The target is an HD domain-containing protein from the Terrabacteria group.

Target sequence: MIYTDKTKKAMKLCYEAHKDQVDKSGLPYVFHPAHVAEQMTDEATTIVALLHDVVEDTDYTLEDLAAEGFGKEILEAVALMTHEDDVPYLDYVAKLKDNPIARAVKLADLAHNSDLSRIGEVDEETKQRLEKYKKAMALLEENPLR

Starting binder sequence: SFIRKLYRYARRLAREKKDPSFMDEVVAALKEFAKKEGKKISEEILRAIAWLAFVENILEEEKRKKKQ

The two are predicted to dock like this:
Amino acid sequence: MIYTDKTKKAMKLCYEAHKDQVDKSGLPYVFHPAHVAEQMTDEATTIVALLHDVVEDTDYTLEDLAAEGFGKEILEAVALMTHEDDVPYLDYVAKLKDNPIARAVKLADLAHNSDLSRIGEVDEETKQRLEKYKKAMALLEENPLR
Amino acid sequence: SFIRKLYRYARRLAREKKDPSFMDEVVAALKEFAKKEGKKISEEILRAIAWLAFVENILEEEKRKKKQ
């Protein structure tokens, strides 16, 4: 994770947006974007990791993020990370793989969501999600043409 | 409770370090504290607690600046 004035702003917004949310284990939801951000090695991926679920899972909008001063590169990556309900999941993943920032963040996001040490019992629904995530990771890890 | 004691210690350390770039030092101190208390806590949870401690210090700093 990279600590700059901009990433600290993203940390604050991440906390404010997610502070009333919990995960399936009852832990603060903010722990997820915090963990994903810790895997990032530059400022842009750090910011996008912190913000990647803000538009999808809260009342914050891309316009709200723009008003906070986040630039076009960040907003584009966050928009790509935001999954719309009527888009098939693997089509959504395929669209983001050509954006280097969104791809790096999504790989770390999938790795965290697939971490079995965070999952209690693995029922059939959980197995189906893990298989979906495995397919998504494989799609993102295909030989990039650059 | 142990989690409250751990969090208060994390907040104290985060205030002393002032900057989240010291995250690893705070996590190491929390790990040692949990070990001395005979508590088993994952490193991921310790890092999340330290992260919250630093975020709350950022929020406190901004609140002080608004009162100036």
């Amino acid at each position: 994770m990279i600590y700059t004035d901009k990433t600290k702003k993203a940390m604050k917004l991440c906390y404010e947006a997610h502070k009333d949310q919990v995960d399936k284990s009852g832990l603060p939801y903010v722990f997820h974007p915090a963990h994903v951000a810790e895997q990032m090695t530059d400022e842009a991926t750090t910011i996008v990791a912190l913000l990647h679920d803000v538009v999808e899972d809260t009342d914050y909008t891309l316009e709200d993020l723009a008003a906070e001063g986040f630039g076009k590169e960040i907003l584009e990556a966050v928009a790509l990370m935001t999954h719309e309900d009527d888009v098939p999941y693997l089509d959504y993943v395929a669209k983001l793989k050509d954006n280097p920032i969104a791809r790096a963040v999504k790989l770390a996001d999938l790795a965290h969501n697939s971490d079995l040490s965070r999952i209690g019992e693995v029922d059939e629904e959980t197995k189906q999600r893990l298989e979906k995530y495995k397919k998504a990771m494989a799609l993102l890890e295909e030989n990039p043409l650059r | 409770s142990f989690i409250r004691k751990l969090y208060r210690y994390a907040r104290r350390l985060a205030r002393e370090k002032k900057d989240p770039s010291f995250m690893d030092e705070v996590v190491a101190a929390l790990k040692e504290f949990a070990k001395k208390e005979g508590k088993k806590i994952s490193e991921e949870i310790l890092r999340a607690i330290a992260w919250l401690a630093f975020v709350e210090n950022i929020l406190e700093e901004e609140k002080r600046k608004k009162k100036q």

All structures and effects on binding described here are a prediction model's estimates, and none has been measured.

## Variant 1: L59I

L59, in the binder's third helix, rests against K12 and Y15 of the target. Replacing it with isoleucine brings a large predicted gain, and the variant becomes the best design so far. I59 keeps the same partners, while binder E44 picks up target H35. The branched side chain may seat the helix better, but the contacts alone do not explain so large an effect.

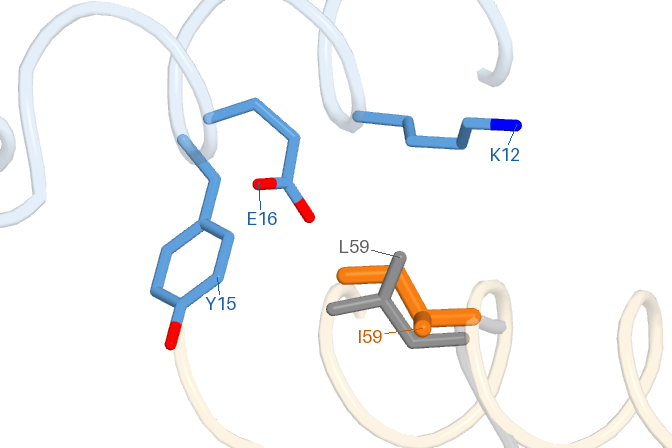
L59I beside target K12, Y15 and E16, with the old side chain gray, the new one orange and target residues blue. In every panel, a dashed line is a polar contact in that particular model; the discussion ignores those that don't recur across predictions.

## Variant 2: A48G

A48, further back along that helix, lies against target F31. The glycine variant outperforms the best design so far in silico and is carried forward. G48 only grazes F31, but binder W51 now reaches target Y15. Glycine usually costs helix stability, so the gain suggests a tight spot where losing a methyl group lets the surfaces settle together.

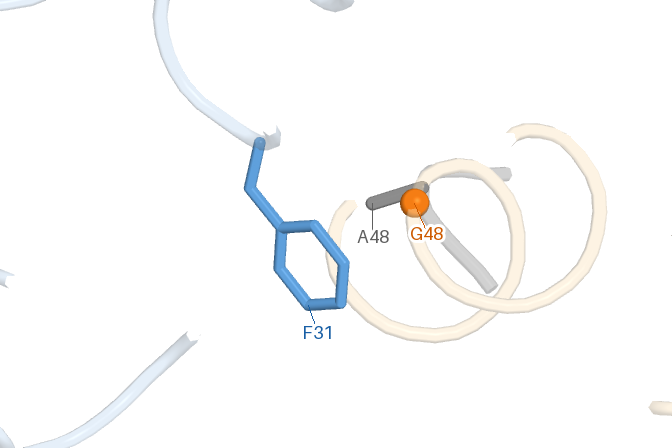
A48G with target F31.

## Variant 3: I59M + E62H

Binder I59 contacts target K12 and Y15, and E62 forms a salt bridge with the same lysine. This pair of substitutions scores below the best design so far and is dropped. M59 retains both partners, whereas H62 hardly reaches K12. The lost charge pair is a plausible cause, though the more flexible methionine may contribute.

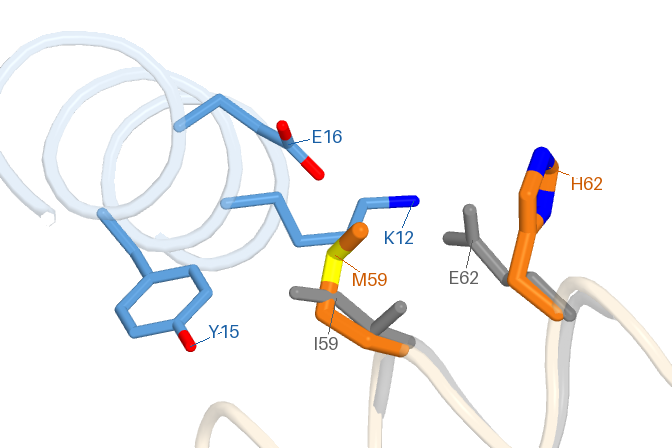
I59M + E62H with target K12, Y15 and E16.

## Variant 4: P20L

P20 sits in a binder loop, against target Y3 and K8. Leucine leaves the score essentially unchanged, so proline stays. L20 keeps Y3 and trades K8 for target M11, while binder D19 loses its salt bridge to K8. The new hydrophobic contact may roughly offset these losses.

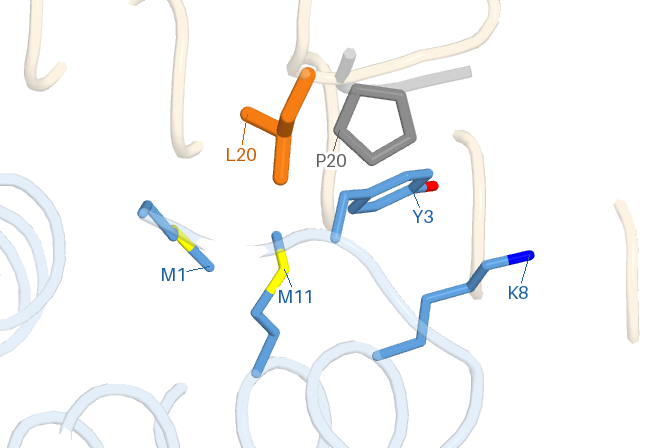
P20L with target M1, Y3, K8 and M11.

## Variant 5: L52A + I58T

In the third helix, L52 covers target Y15, V30 and F31, and I58 leans on target K8. The variant is a much poorer predicted binder and is discarded. A52 just brushes Y15, and T58 has no lasting contact with the target. Both substitutions remove nonpolar surface, which probably explains the loss, but their shares cannot be separated.

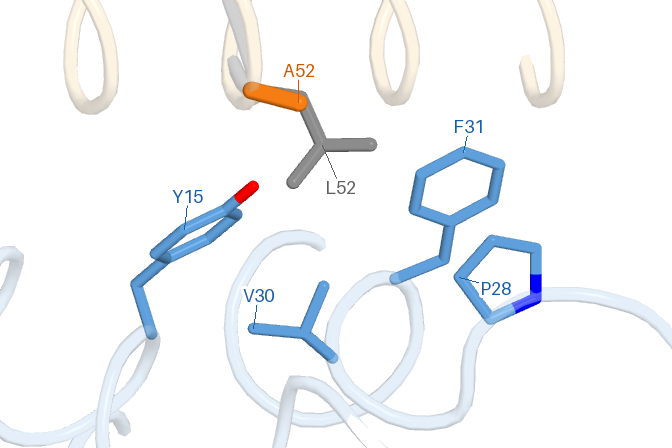
L52A with target Y15, P28, V30 and F31.

## Variant 6: M23L

M23, in the binder's second helix, makes only glancing contact with target Y3 and E38. Leucine is superior by the score and is adopted. It is just as peripheral, and binder W51 loses its contact with target Y15, so the interface offers no clear explanation. Leucine may instead improve packing within the binder.

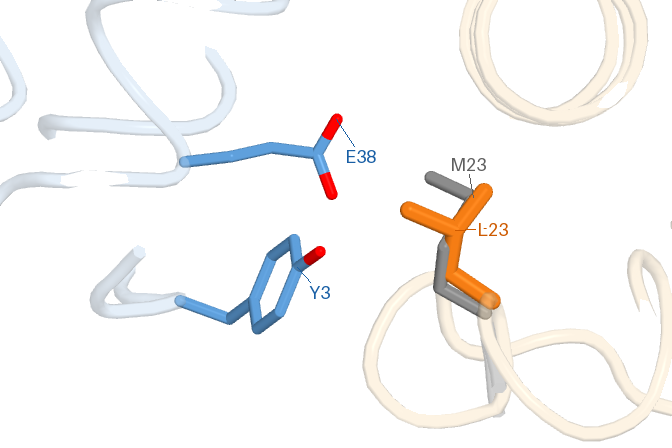
M23L with target Y3 and E38.

## Variant 7: D19T + E44R

The binder's loop residue D19 pairs with target K8. E44, in the third helix, hydrogen-bonds to target H112 and forms a salt bridge with R118, although it also lies near the like-charged D115. The variant underperforms in silico and is set aside.

Both salt bridges disappear: T19 touches target Y3, and R44 lies against target H35. Binder P20 and S21 lose some loop contacts, while small additions elsewhere include a hydrogen bond from binder E56 to target Y15. The rearranged loop, or a positive charge brought near target R118, could account for the loss.

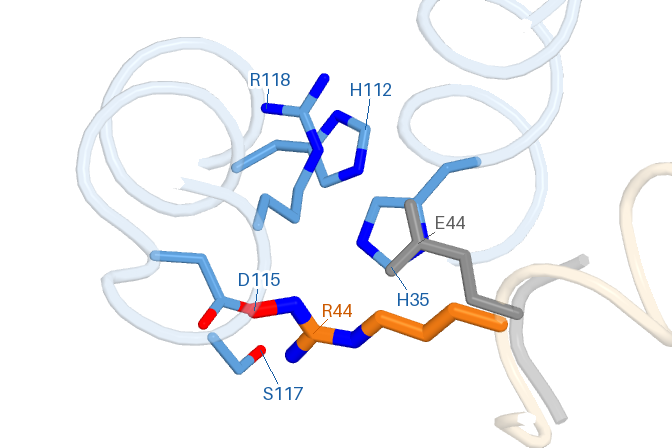
E44R with target H35, H112, D115, S117 and R118.

## Variant 8: W51F

Binder W51 occupies a hydrophobic pocket formed by target M11, C14, V30, A34 and L50. With phenylalanine, the variant scores level with the best design so far, and tryptophan remains. F51 still meets M11, A34 and L50, and binder R47 rests more closely on target E38. The smaller ring apparently fills enough of the pocket.

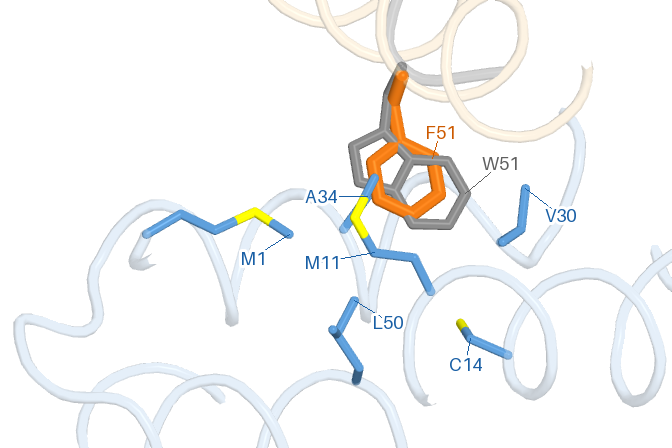
W51F with target M1, M11, C14, V30, A34 and L50.

## Variant 9: R47K + L52F

Binder R47 forms a salt bridge with target E38, and L52 spans target Y15, V30 and F31. The result is a large predicted loss, and neither substitution is kept. K47 scarcely reaches E38, and F52 holds only Y15, which binder W51 also touches again. Lysine may lack arginine's reach, and a flat ring may fit poorly where leucine did; either could be responsible.

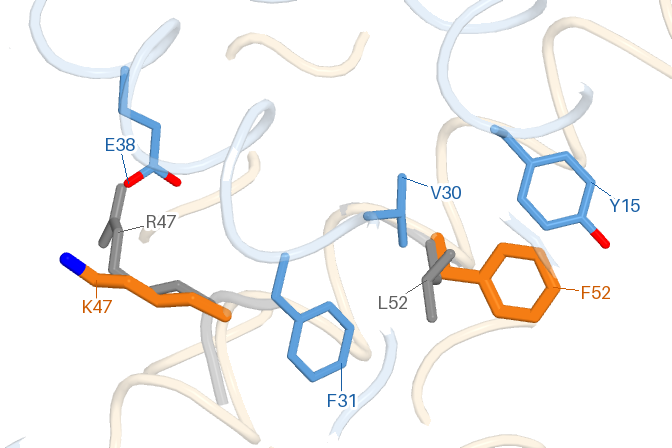
R47K + L52F with target Y15, V30, F31 and E38.

## Variant 10: V55A + E56I

In the third helix, V55 contacts target M11 and Y15, while E56 only skims Y15. The variant is a better predicted binder and becomes the best design so far.

A55 and I56 both lie against Y15. Binder I59 extends to target E16, and P20 gains target M11 but loses its backbone hydrogen bond to Y3. Isoleucine likely suits the tyrosine ring better than a carboxylate does, and alanine may let the helix approach more closely, though neither is tested alone.

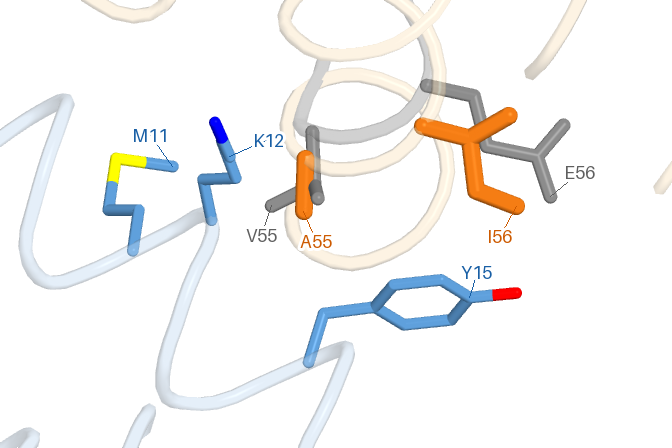
V55A + E56I with target M11, K12 and Y15.

## Variant 11: L23R + A55E + I58Y

Binder L23 sits at the fringe near target Y3 and E38, A55 touches Y15, and I58 touches K8 and M11. This combination is far inferior by the score and is dropped. The model cannot place the binder reliably, so no new contacts can be described. Charge at largely nonpolar sites and extra bulk at position 58 are both possible causes.

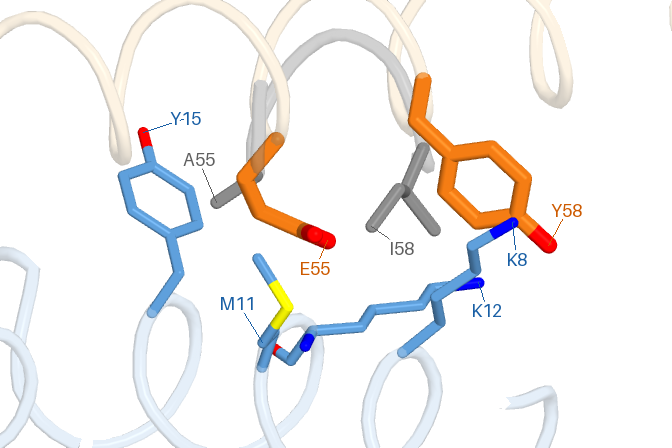
A55E + I58Y with target K8, M11, K12 and Y15.

## Variant 12: I45T + L52K

Binder I45 rests on the target's loop residue L27, and L52 on Y15 and F31. The variant scores below the best design so far, which stands. T45 makes only faint contact with L27 and F31, and binder I49 now meets F31. K52 keeps leucine's partners, but its charged tip may be costly to shield from water on this hydrophobic patch.

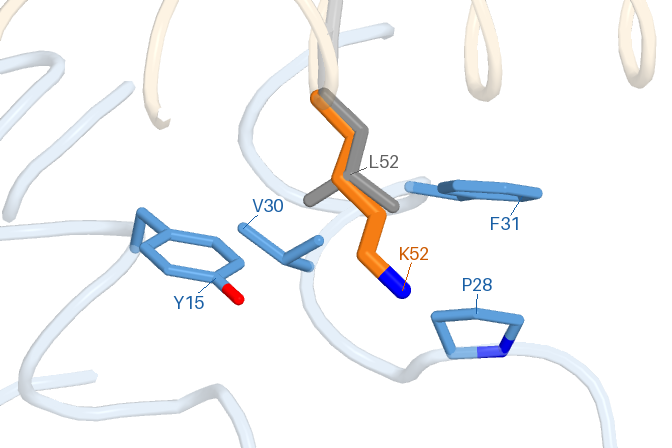
L52K with target Y15, P28, V30 and F31.

## Variant 13: K17L + F33L

K17 and F33, in the binder's first and second helices, have no persistent contact with the target. Changing both to leucine makes no appreciable difference in silico, and the substitutions are not retained. The leucines also stay clear of the target, which presumably explains the indifference.

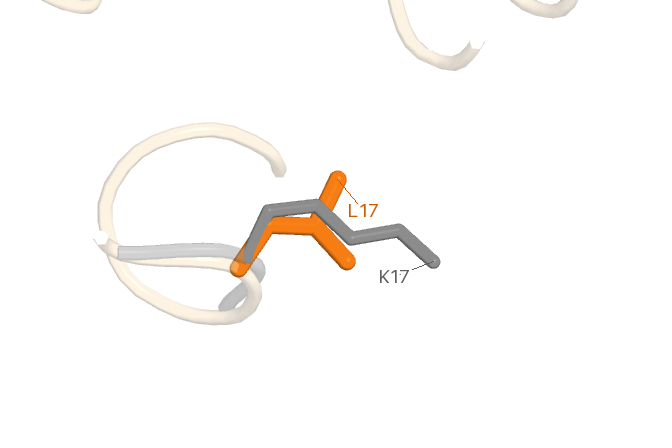
K17L, with no target residue near enough to be drawn.

## Variant 14: E44D + I45E + E62N

Binder E44 engages target H112 and R118, I45 touches L27, and E62 pairs with K12. The variant underperforms by a wide margin in silico and is abandoned. Its position on the target is too uncertain for contacts to be read. It shortens one acid, places another beside a hydrophobic residue and removes the charge facing K12, so several penalties may add up.

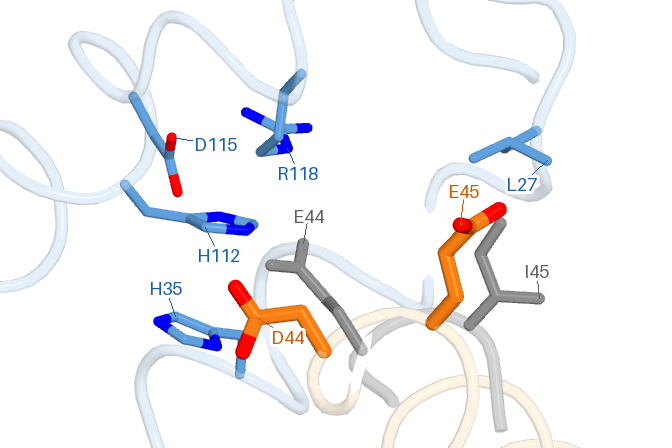
E44D + I45E with target L27, H35, H112, D115 and R118.

## Variant 15: I58V + E62Y

Binder I58 lies against target K8 and M11, with E62 bridging to K12 a turn later. The substitutions give a predicted loss and are not carried forward. V58 keeps only K8, and Y62 lies along target K9 and K12 without a salt bridge. Binder A55 picks up M11, but I59 loses target E16. Thinner packing and the missing charge pair may both matter.

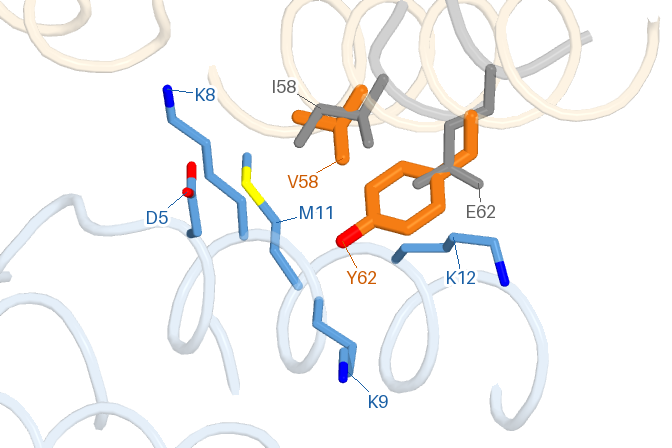
I58V + E62Y with target D5, K8, K9, M11 and K12.

## Variant 16: G48V

Binder G48 is in marginal contact with target F31. Valine makes a far poorer predicted binder, with no dependable bound arrangement, and glycine stays. Glycine, alanine and valine thus rank in order of increasing size, best to worst, suggesting that a side chain here holds the helix away from the target.

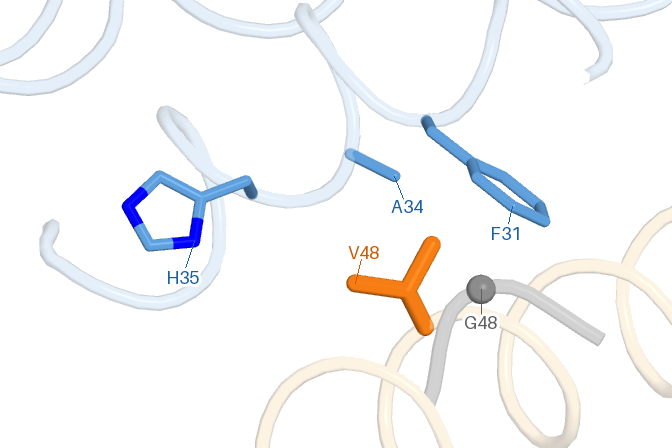
G48V with target F31, A34 and H35.

## Variant 17: I45T

Binder I45, which contacts target L27, is now changed alone. The score is about the same, and isoleucine is retained. As in variant 12, T45 brushes target L27 and F31 while binder I49 meets F31, perhaps compensating. Since both variants share a parent, the earlier loss most likely comes from L52K.

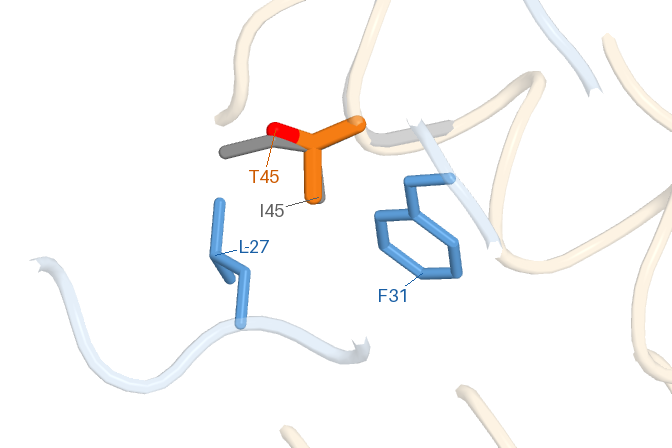
I45T with target L27 and F31.

## Variant 18: W51F + L52I + I58L

Binder W51 fills the pocket around target M11, L52 contacts Y15 and F31, and I58 contacts K8 and M11. Together, the substitutions score above the best design so far, and all three are kept.

F51 reaches the same pocket residues as tryptophan. I52 adds target P28 and V30, L58 adds K12, and binder I45 gains F31. E62 no longer lies closely against K12 but keeps the salt bridge. W51F alone is neutral in an earlier background, so the gain may come from the reshaped aliphatic side chains or from all three fitting together.

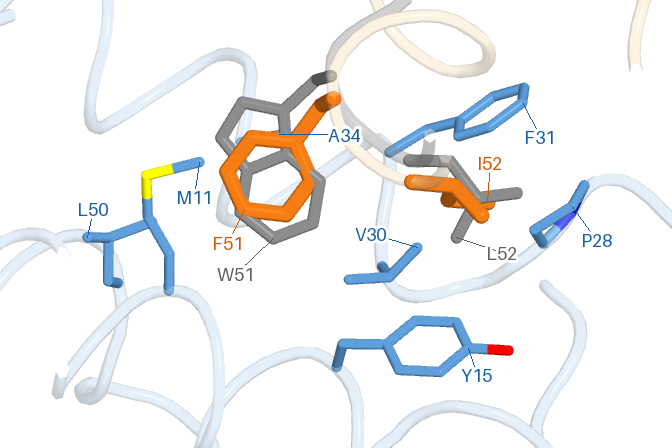
W51F + L52I with target M11, Y15, P28, V30, F31, A34 and L50.

## Variant 19: E44Y

Binder E44 has its hydrogen bond to target H112 and its salt bridge to R118, with D115 still nearby. Tyrosine performs comparably in silico, so glutamate remains. Y44 contacts target L27, F31, H35 and H112 and hydrogen-bonds to the backbone of H32. These contacts, perhaps with relief of the repulsion from D115, seem to replace the salt bridge, so an acid is not essential here.

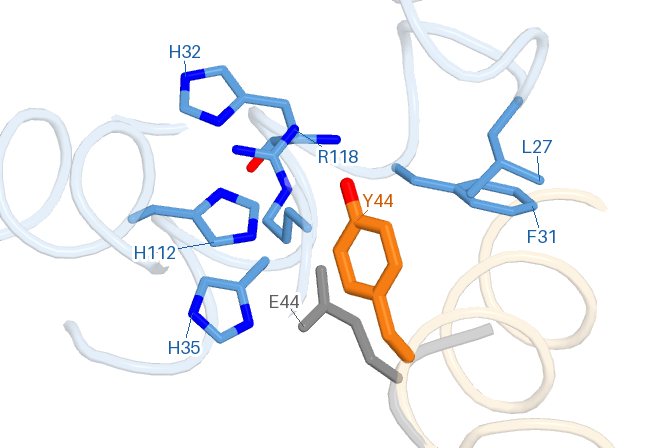
E44Y with target L27, F31, H32, H35, H112 and R118.

## What the predictions favor

The best design overall is variant 18, which carries M23L + A48G + W51F + L52I + V55A + E56I + I58L + L59I. It is far superior to the starting design by the score, and its interface is modelled with confidence.

Final binder sequence: SFIRKLYRYARRLAREKKDPSFLDEVVAALKEFAKKEGKKISEEILRGIAFIAFAINLIEEEKRKKKQ

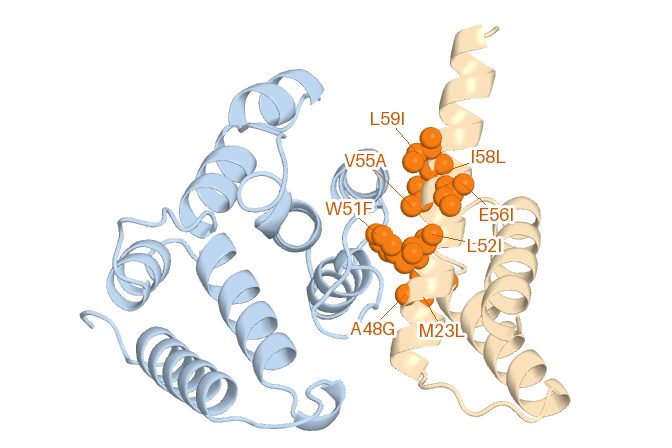
The final complex, with the target pale blue, the binder pale orange and side chains that differ from the start as orange spheres.

The predictions favor a close hydrophobic fit along the binder's third helix. An aromatic ring at position 51, either phenylalanine or tryptophan, fills the pocket of target M11, C14, V30, A34 and L50. A branched aliphatic residue at 52 covers target Y15, P28, V30 and F31. Alanine at 55 with isoleucines at 56 and 59 surrounds target Y15, and leucine at 58 lies against target K8, M11 and K12. Position 48, facing target F31, does best as glycine.

Around this core, binder R47 and E62 complement target E38 and K12. Every variant that replaces either fares worse, though always alongside other substitutions. Position 44 accepts glutamate or tyrosine, position 45 tolerates threonine, and loop position 20, against target Y3, takes proline or leucine. Leucine is preferred to methionine at 23, for unclear reasons.

The clearest things to avoid are bulk at 48 and a positive charge at 52. On weaker evidence from combined substitutions, the predictions also disfavor alanine or phenylalanine at 52, an acid at 55, and small or aromatic side chains at 58.